# Recognition of a ubiquitin-related modifier 1 homolog by a nanobody

The target was a eukaryotic homolog of ubiquitin-related modifier 1 (Urm1), a small protein with a ubiquitin-like fold. The site centred on a sheet bearing the target's Leu75, Leu77, Leu100 and Ile102. Around these lay its basic Lys12 and Lys98, its acidic Asp80, Asp82 and Glu84, a loop at Pro72 and Gly73, and a tail beginning at Thr104.

Target sequence: MSNHLNIIVEFKGGMELLFDNVTKKELSLPVNSGEDGSAPVEWTIKDLINHLKEKHLKERPELFVNDDSIRPGVLILVNDVDWEILGENEYKLADGDKVLFISTLHGG

Starting nanobody sequence: EVQLVESGGGLVQPGRSLTLSCAASGFDDEVDFMGWYRQAPGKQRELVAAIYGSSTIYADSVKGRFTISRDNAKNSIYLQMNSLRPEDTALYYCAAYDPDDQRKYWGQGTQVTVSS

A model of the two together, with the target as the first chain:
Amino acid sequence: MSNHLNIIVEFKGGMELLFDNVTKKELSLPVNSGEDGSAPVEWTIKDLINHLKEKHLKERPELFVNDDSIRPGVLILVNDVDWEILGENEYKLADGDKVLFISTLHGG
Amino acid sequence: EVQLVESGGGLVQPGRSLTLSCAASGFDDEVDFMGWYRQAPGKQRELVAAIYGSSTIYADSVKGRFTISRDNAKNSIYLQMNSLRPEDTALYYCAAYDPDDQRKYWGQGTQVTVSS
């Protein structure tokens, strides 16, 4: 059993400008804190968004998040499925997931 | 009121082509994002192709076979589907993001069935 979720994040529609022009980033997210095994760490889309904001976002956080939620006008796809169908913030990431962030409001 | 009207679906044989059309009306401002999604029986609705600004995106399963295009004068998008396969069988939906409402609107869908 892996101690990490291996996730691919992609940025398009100008979103990559907020992440130093990185269009694709592979993340290894810890899922076991080393506790006595009572519960592994799981990651939701909300957790991923906050992680990206805190650890990878380079500038202009208001263009990525609004009060710790994704900014309106950002489309999120998980394996080409719109997150609105998957439960939005509450979707639990699976190993190998591809999460695509597309800005639909350029500089708005 | 916002309306998205899809057309062009039908029954076709594998290897053939279809063109889907979607006309959008009732939006107060420019619509920057428009796209095609599809839902096959027993599966979740997935993105097929989208246009946003001057950029496009395609699902991996359709790259090289499908082409999305937009006619801004008609506020319409099209999906040229070539080399159709049985797994492309689905209800195809047009979607557009309304920046005024900050929500995505959906059409009623047009059925594409690829079968011999």

Residues are numbered sequentially along each chain, without an antibody scheme, and belong to the nanobody unless assigned to the target. All structures and binding outcomes here were computed, not measured. Each design was made from the best one so far, the baseline, and compared with it.

## CDR1, CDR3 and the edges of the site

The first design, D32L/Q102V, left predicted affinity about the same. In CDR1, Asp32 had hydrogen-bonded to the target's His106, and leucine rested against that residue instead. In CDR3, valine took over the contact of Gln102 with the target's Pro72. Neither replacement was kept.

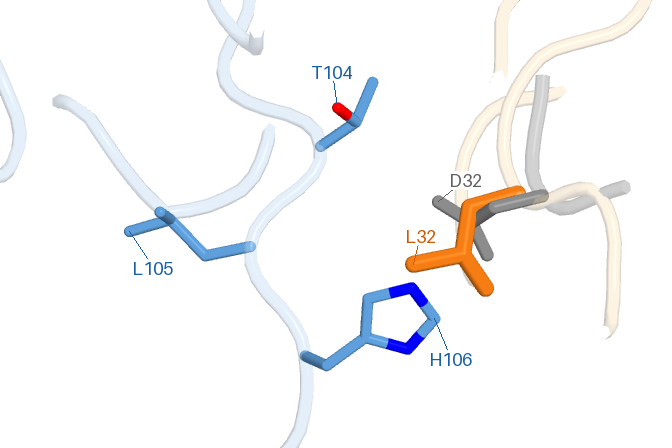
D32L beside target Thr104, Leu105 and His106, with the old side chain gray, the new one orange and target residues blue. The close-ups each come from a single predicted structure, whose polar contacts are dashed; the discussion ignores those that don't recur across predictions.

Y97N/K104Y, both in CDR3, gave a poorer predicted binder. Tyr97 had lain against the target's Gly73 and hydrogen-bonded to its backbone, while Lys104 had formed salt bridges with the target's Asp82 and Glu84. The new complex could not be modelled reliably, and either loss may have mattered.

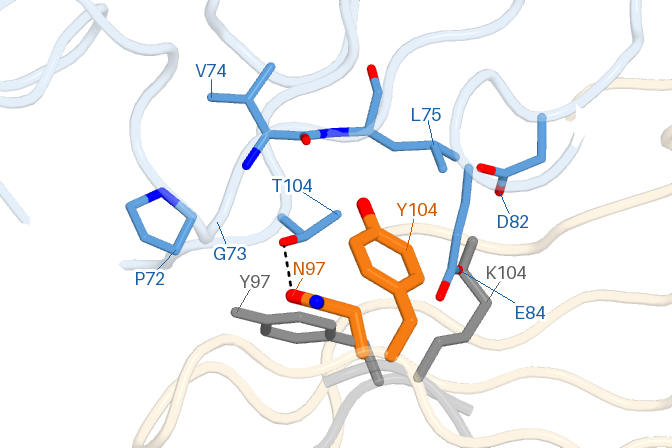
Y97N/K104Y with target Pro72, Gly73, Leu75, Asp82, Glu84 and Thr104.

With A59Y/Q102I, predicted affinity fell. Ala59 in CDR2 had only grazed the target's Asp80, and Gln102 had met its Pro72. Tyrosine may have been too bulky at position 59, but no dependable structure emerged, and the two effects could not be separated.

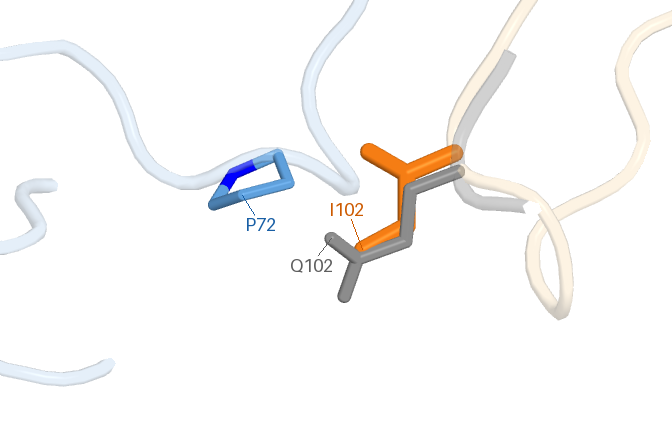
Q102I beside target Pro72.

K104F alone was predicted to destabilize the complex. Although the resulting binding geometry was uncertain, phenylalanine cannot form the salt bridges that lysine had made to the target's Asp82 and Glu84. This acidic edge therefore seemed to prefer a positive partner to an aromatic ring.

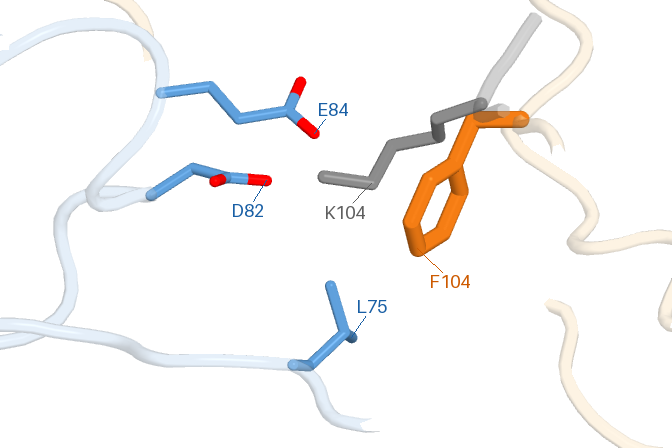
K104F with target Leu75, Asp82 and Glu84.

## CDR2 at the edge of the sheet

Y52F raised predicted affinity and became the baseline. Phenylalanine lay against the same target residues as tyrosine had: Lys12, Gly13 and Ile102. The hydroxyl had made no hydrogen bond to the target, so removing it may have spared the cost of burying an unpaired polar group. The gain came even though Lys104 lost its salt bridge to the target's Glu84 in this model.

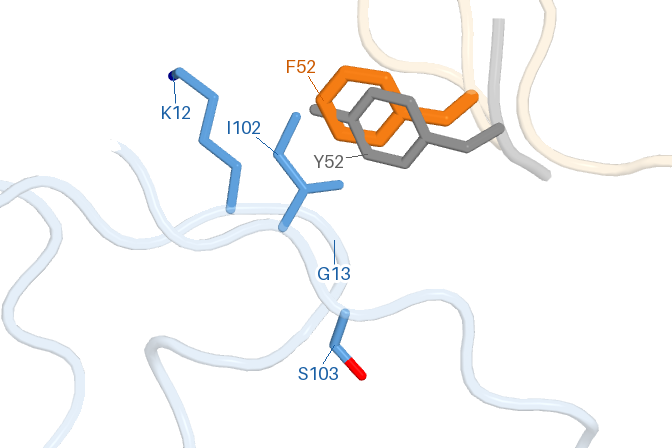
Y52F with target Lys12, Gly13, Ile102 and Ser103.

## Along the target's loop and tail

P99H/Q102M made no appreciable difference to predicted affinity. Pro99 in CDR3 had lacked a steady partner, whereas histidine hydrogen-bonded to the target's Thr104 and also touched its Leu105. Methionine preserved the contact with the target's Pro72. The added bond may have done little more than replace one to water.

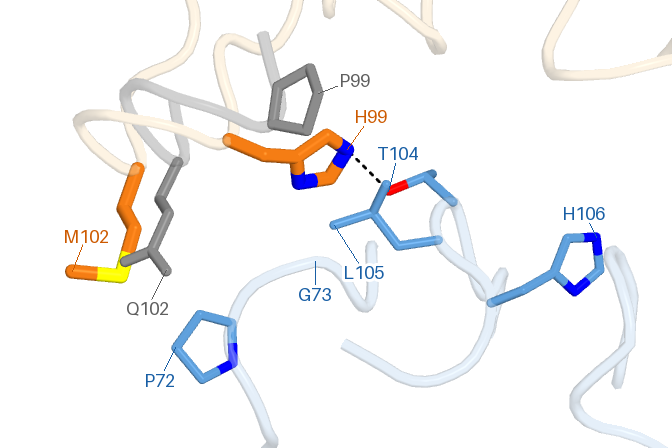
P99H/Q102M with target Pro72, Gly73, Thr104, Leu105 and His106.

The P99T design was about as good a predicted binder as the baseline. Threonine merely brushed the target's Gly73 and Thr104, apparently adding little where proline had made no lasting contact.

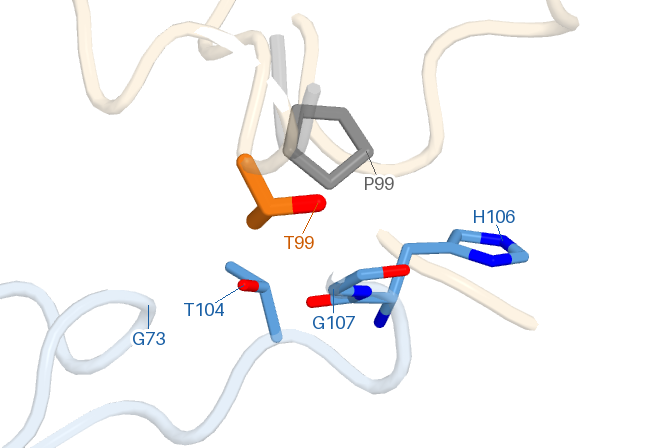
P99T with target Gly73, Thr104, His106 and Gly107.

F33Y/Y97R was predicted neither to stabilize nor to destabilize the complex. Tyr33 in CDR1 kept the contact of Phe33 with the target's Leu75 and added its Thr104. Arg97 only skimmed the target's Gly73, Leu75 and Thr104, which Tyr97 had covered. Elsewhere, Asp60 and Lys104 regained salt bridges to the target's Lys98 and Glu84, while Leu47 and Phe52 lost some packing. Gains and losses may have cancelled, and the baseline still carried only Y52F.

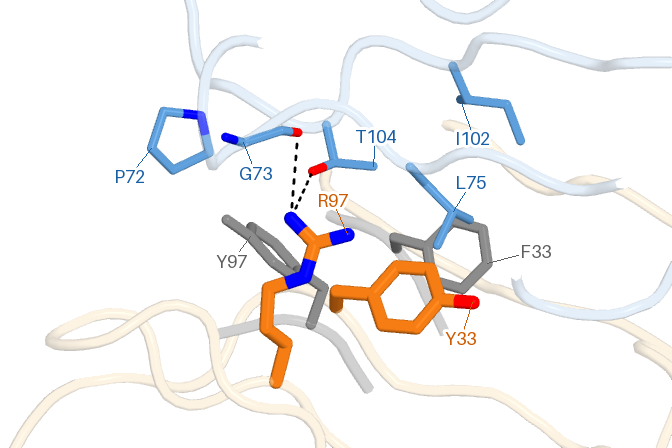
F33Y/Y97R with target Pro72, Gly73, Leu75, Ile102 and Thr104.

## CDR2 and the charged rim

With I57Y/Q102E, predicted affinity rose sharply, and both replacements were carried forward. In the baseline, Ile57 of CDR2 had touched only the target's Lys12. Tyrosine kept that contact, extended to the target's Asp80 and Leu100, and hydrogen-bonded to its Asp80 and Lys98. A ring tipped with a hydroxyl suits such a boundary, since it can cover nonpolar surface while donating a hydrogen bond to a carboxylate and accepting one from a lysine.

Glu102 rested on the target's Pro72 as glutamine had. Farther away, Asp32 gained a hydrogen bond to the backbone of the target's Leu105, and framework Tyr37 settled against its Asp82. The contacts pointed to Tyr57 as the likelier cause, but neither replacement was tried alone.

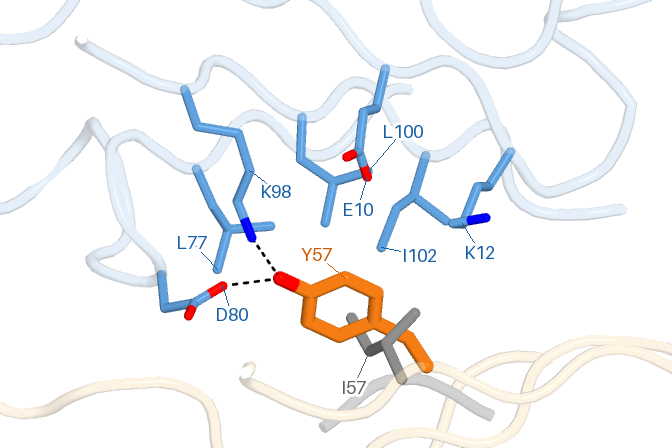
I57Y with target Lys12, Leu77, Asp80, Lys98 and Leu100.

Predicted affinity held steady with S54D. Neither serine nor aspartate at this CDR2 position engaged the target consistently, which probably explained the indifference to an added charge.

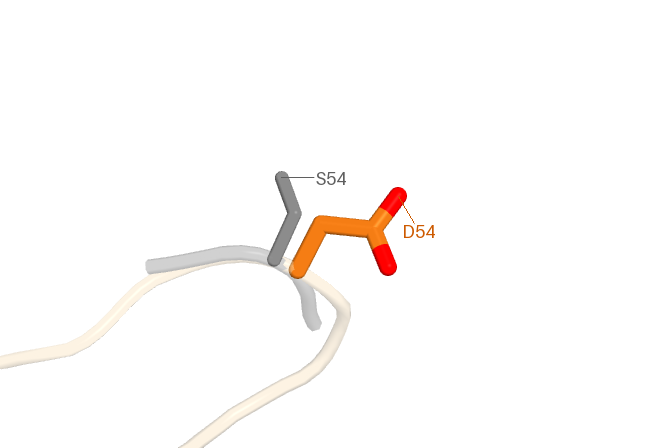
S54D, with no target residue near enough to be drawn.

## CDR1 and CDR3 beside the tail

D32L/F33W produced a far poorer predicted binder. Leucine could not keep the hydrogen bond from Asp32 to the backbone of the target's Leu105, and it made only glancing contact with the tail. Tryptophan still met the target's Leu75 and Thor104 but missed its Ile102, which Phe33 had reached.

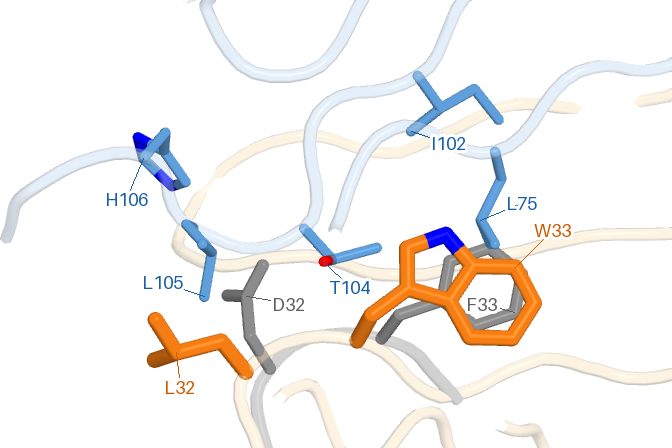
D32L/F33W with target Leu75, Ile102, Thr104, Leu105 and His106.

P99R left the predicted stability of the complex essentially unchanged. Pro99 had by now come to lie against the target's His106, and arginine hydrogen-bonded to that residue's backbone instead. Asp32 switched from the target's Leu105 to its His106, suggesting that the tail offered several comparable arrangements.

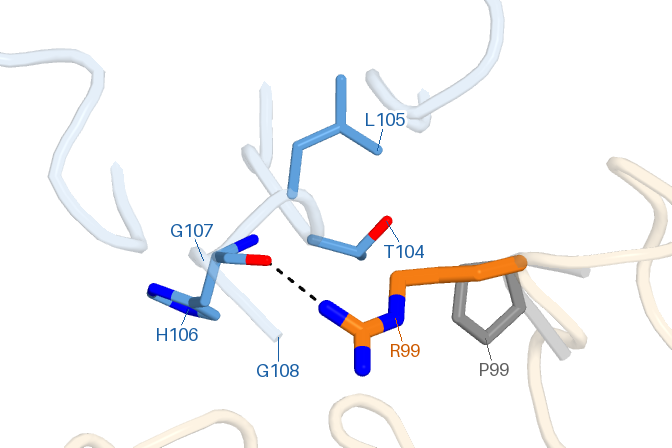
P99R with the target's tail from Thr104 to Gly108.

On its own, F33W lowered predicted affinity. Contact with the target's Ile102 was again lost, as was the bond from Asp32 to the backbone of its Leu105, so the larger ring seemed to fit less well and to disturb its neighbour. The fall was smaller than with D32L/F33W, implying an extra cost for Leu32 in this setting, although it had been tolerated in D32L/Q102V.

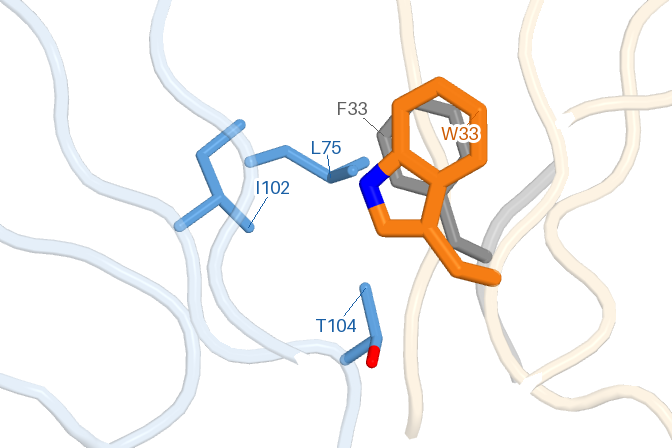
F33W with target Leu75, Ile102 and Thr104.

## CDR2 and CDR3 across the site

Y57D/P99D was predicted to destabilize the complex. Asp57 formed a salt bridge with the target's Lys12, but gave up the tyrosine's hydrogen bonds and placed a negative charge near the target's Asp80. Asp99 lost proline's contact with the target's His106, and Tyr37 lost its hydrogen bond to the target's Asp82. Since position 99 had tolerated other residues, position 57 was the more probable source of the decline.

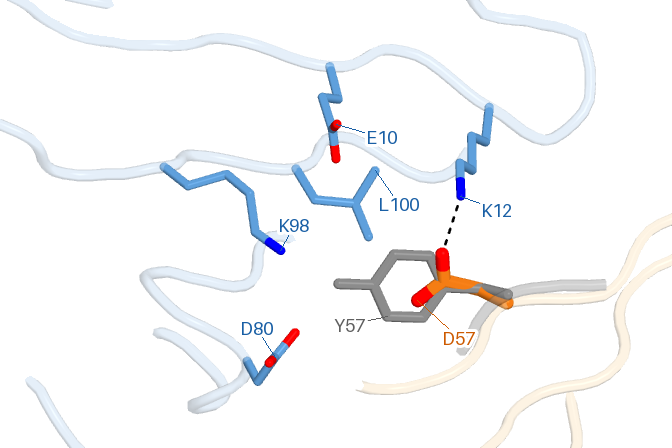
Y57D with target Glu10, Lys12, Asp80, Lys98 and Leu100.

For F52D/G53D, predicted affinity fell steeply. Phe52 had covered the target's Lys12, Gly13 and Ile102, and Gly53 had just reached its Leu105. The altered nanobody could not be placed with confidence, but two adjacent carboxylates would plausibly be costly to bury against this largely nonpolar patch.

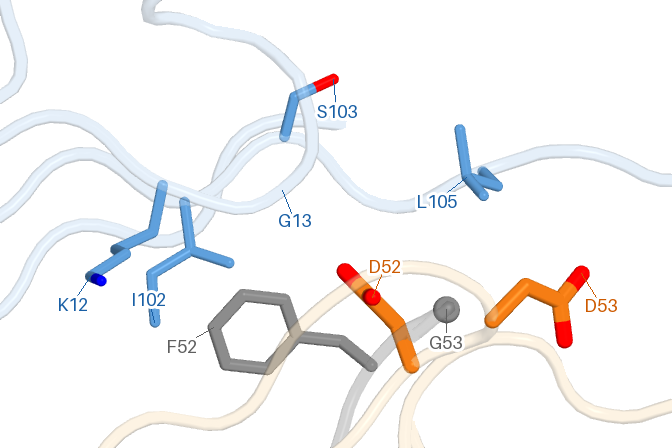
F52D/G53D with target Lys12, Gly13, Ile102, Ser103 and Leu105.

Y57K/A59E was a much poorer predicted binder, and yielded no trustworthy arrangement of the two chains. Judging from the baseline, lysine would have replaced the ring with a positive charge near the target's Lys12 and Lys98, while glutamate would have approached its Asp80. Repulsion at either position could have contributed.

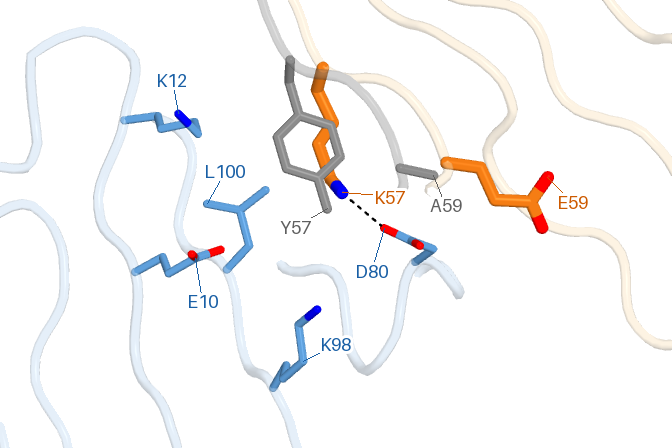
Y57K/A59E with target Glu10, Lys12, Asp80, Lys98 and Leu100.

After P99A, predicted affinity was much as before. Alanine lay against the target's His106 just as proline had, so the proline ring appeared dispensable.

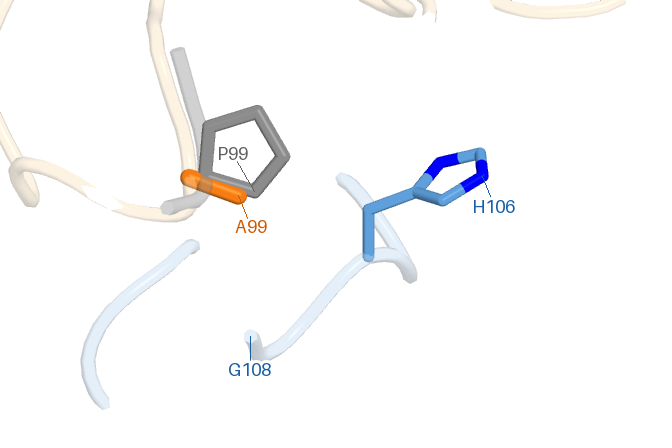
P99A with target His106 and Gly108.

Y57N/Y97T was predicted to destabilize the complex severely. Asn57 hydrogen-bonded to the target's Lys12 but no longer reached its Asp80, Lys98 or Leu100. Thr97 retained only the target's Thr104, losing its Gly73 and Leu75 and a hydrogen bond to its Pro72 backbone. The nanobody shifted, bringing framework Glu46 and Asp60 near the like-charged Asp80 of the target. Together, the two tyrosines may have fixed the binder's orientation.

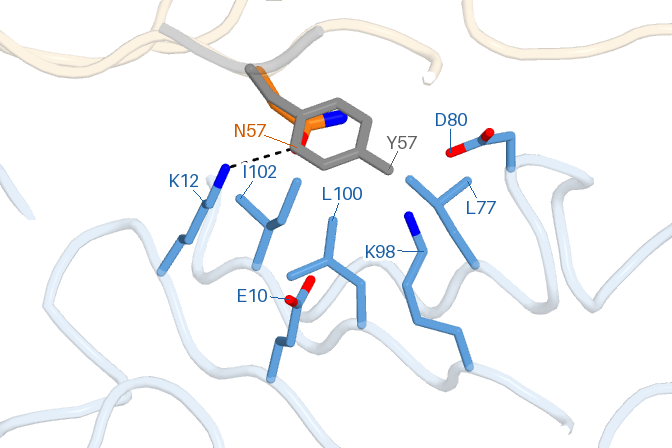
Y57N with target Lys12, Leu77, Asp80, Lys98 and Leu100.

## The interface as a whole

The best design was Y52F/I57Y/Q102E. It was a far better predicted binder than the starting nanobody, and its interface was modelled with moderate confidence.

Final nanobody sequence: EVQLVESGGGLVQPGRSLTLSCAASGFDDEVDFMGWYRQAPGKQRELVAAIFGSSTYYADSVKGRFTISRDNAKNSIYLQMNSLRPEDTALYYCAAYDPDDERKYWGQGTQVTVSS

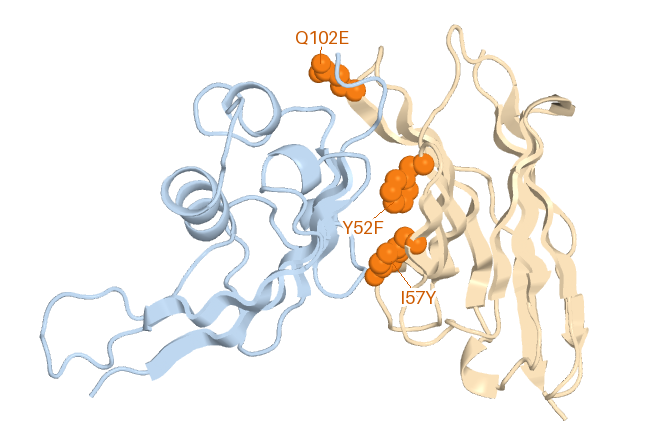
The final complex, with the target pale blue, the nanobody pale orange and the side chains changed by Y52F/I57Y/Q102E as orange spheres.

The predictions favored aromatic side chains matched to their surroundings. Phenylalanine outperformed tryptophan at position 33 and tyrosine at 52, both beside the target's Ile102. The best design placed tyrosines where nonpolar surface met hydrogen-bonding partners: at 57 by the target's Asp80 and Lys98, and at 97 by its Pro72 loop, although Arg97 was tolerated alongside Tyr33.

They also favored a positive Lys104 facing the target's Asp82 and Glu84 and, less firmly, Asp32 at the tail. Framework Tyr37, Gln44 and Leu47 contacted the target between its Leu77 and Ile85, but were never varied. Positions 54 and 99 accepted every single replacement tried, and varied side chains at 102 maintained contact with the target's Pro72.

Mostly on the evidence of paired replacements, the predictions argued against acidic residues at 52 and 53, short polar or charged residues at 57, and bulky or acidic residues at 59.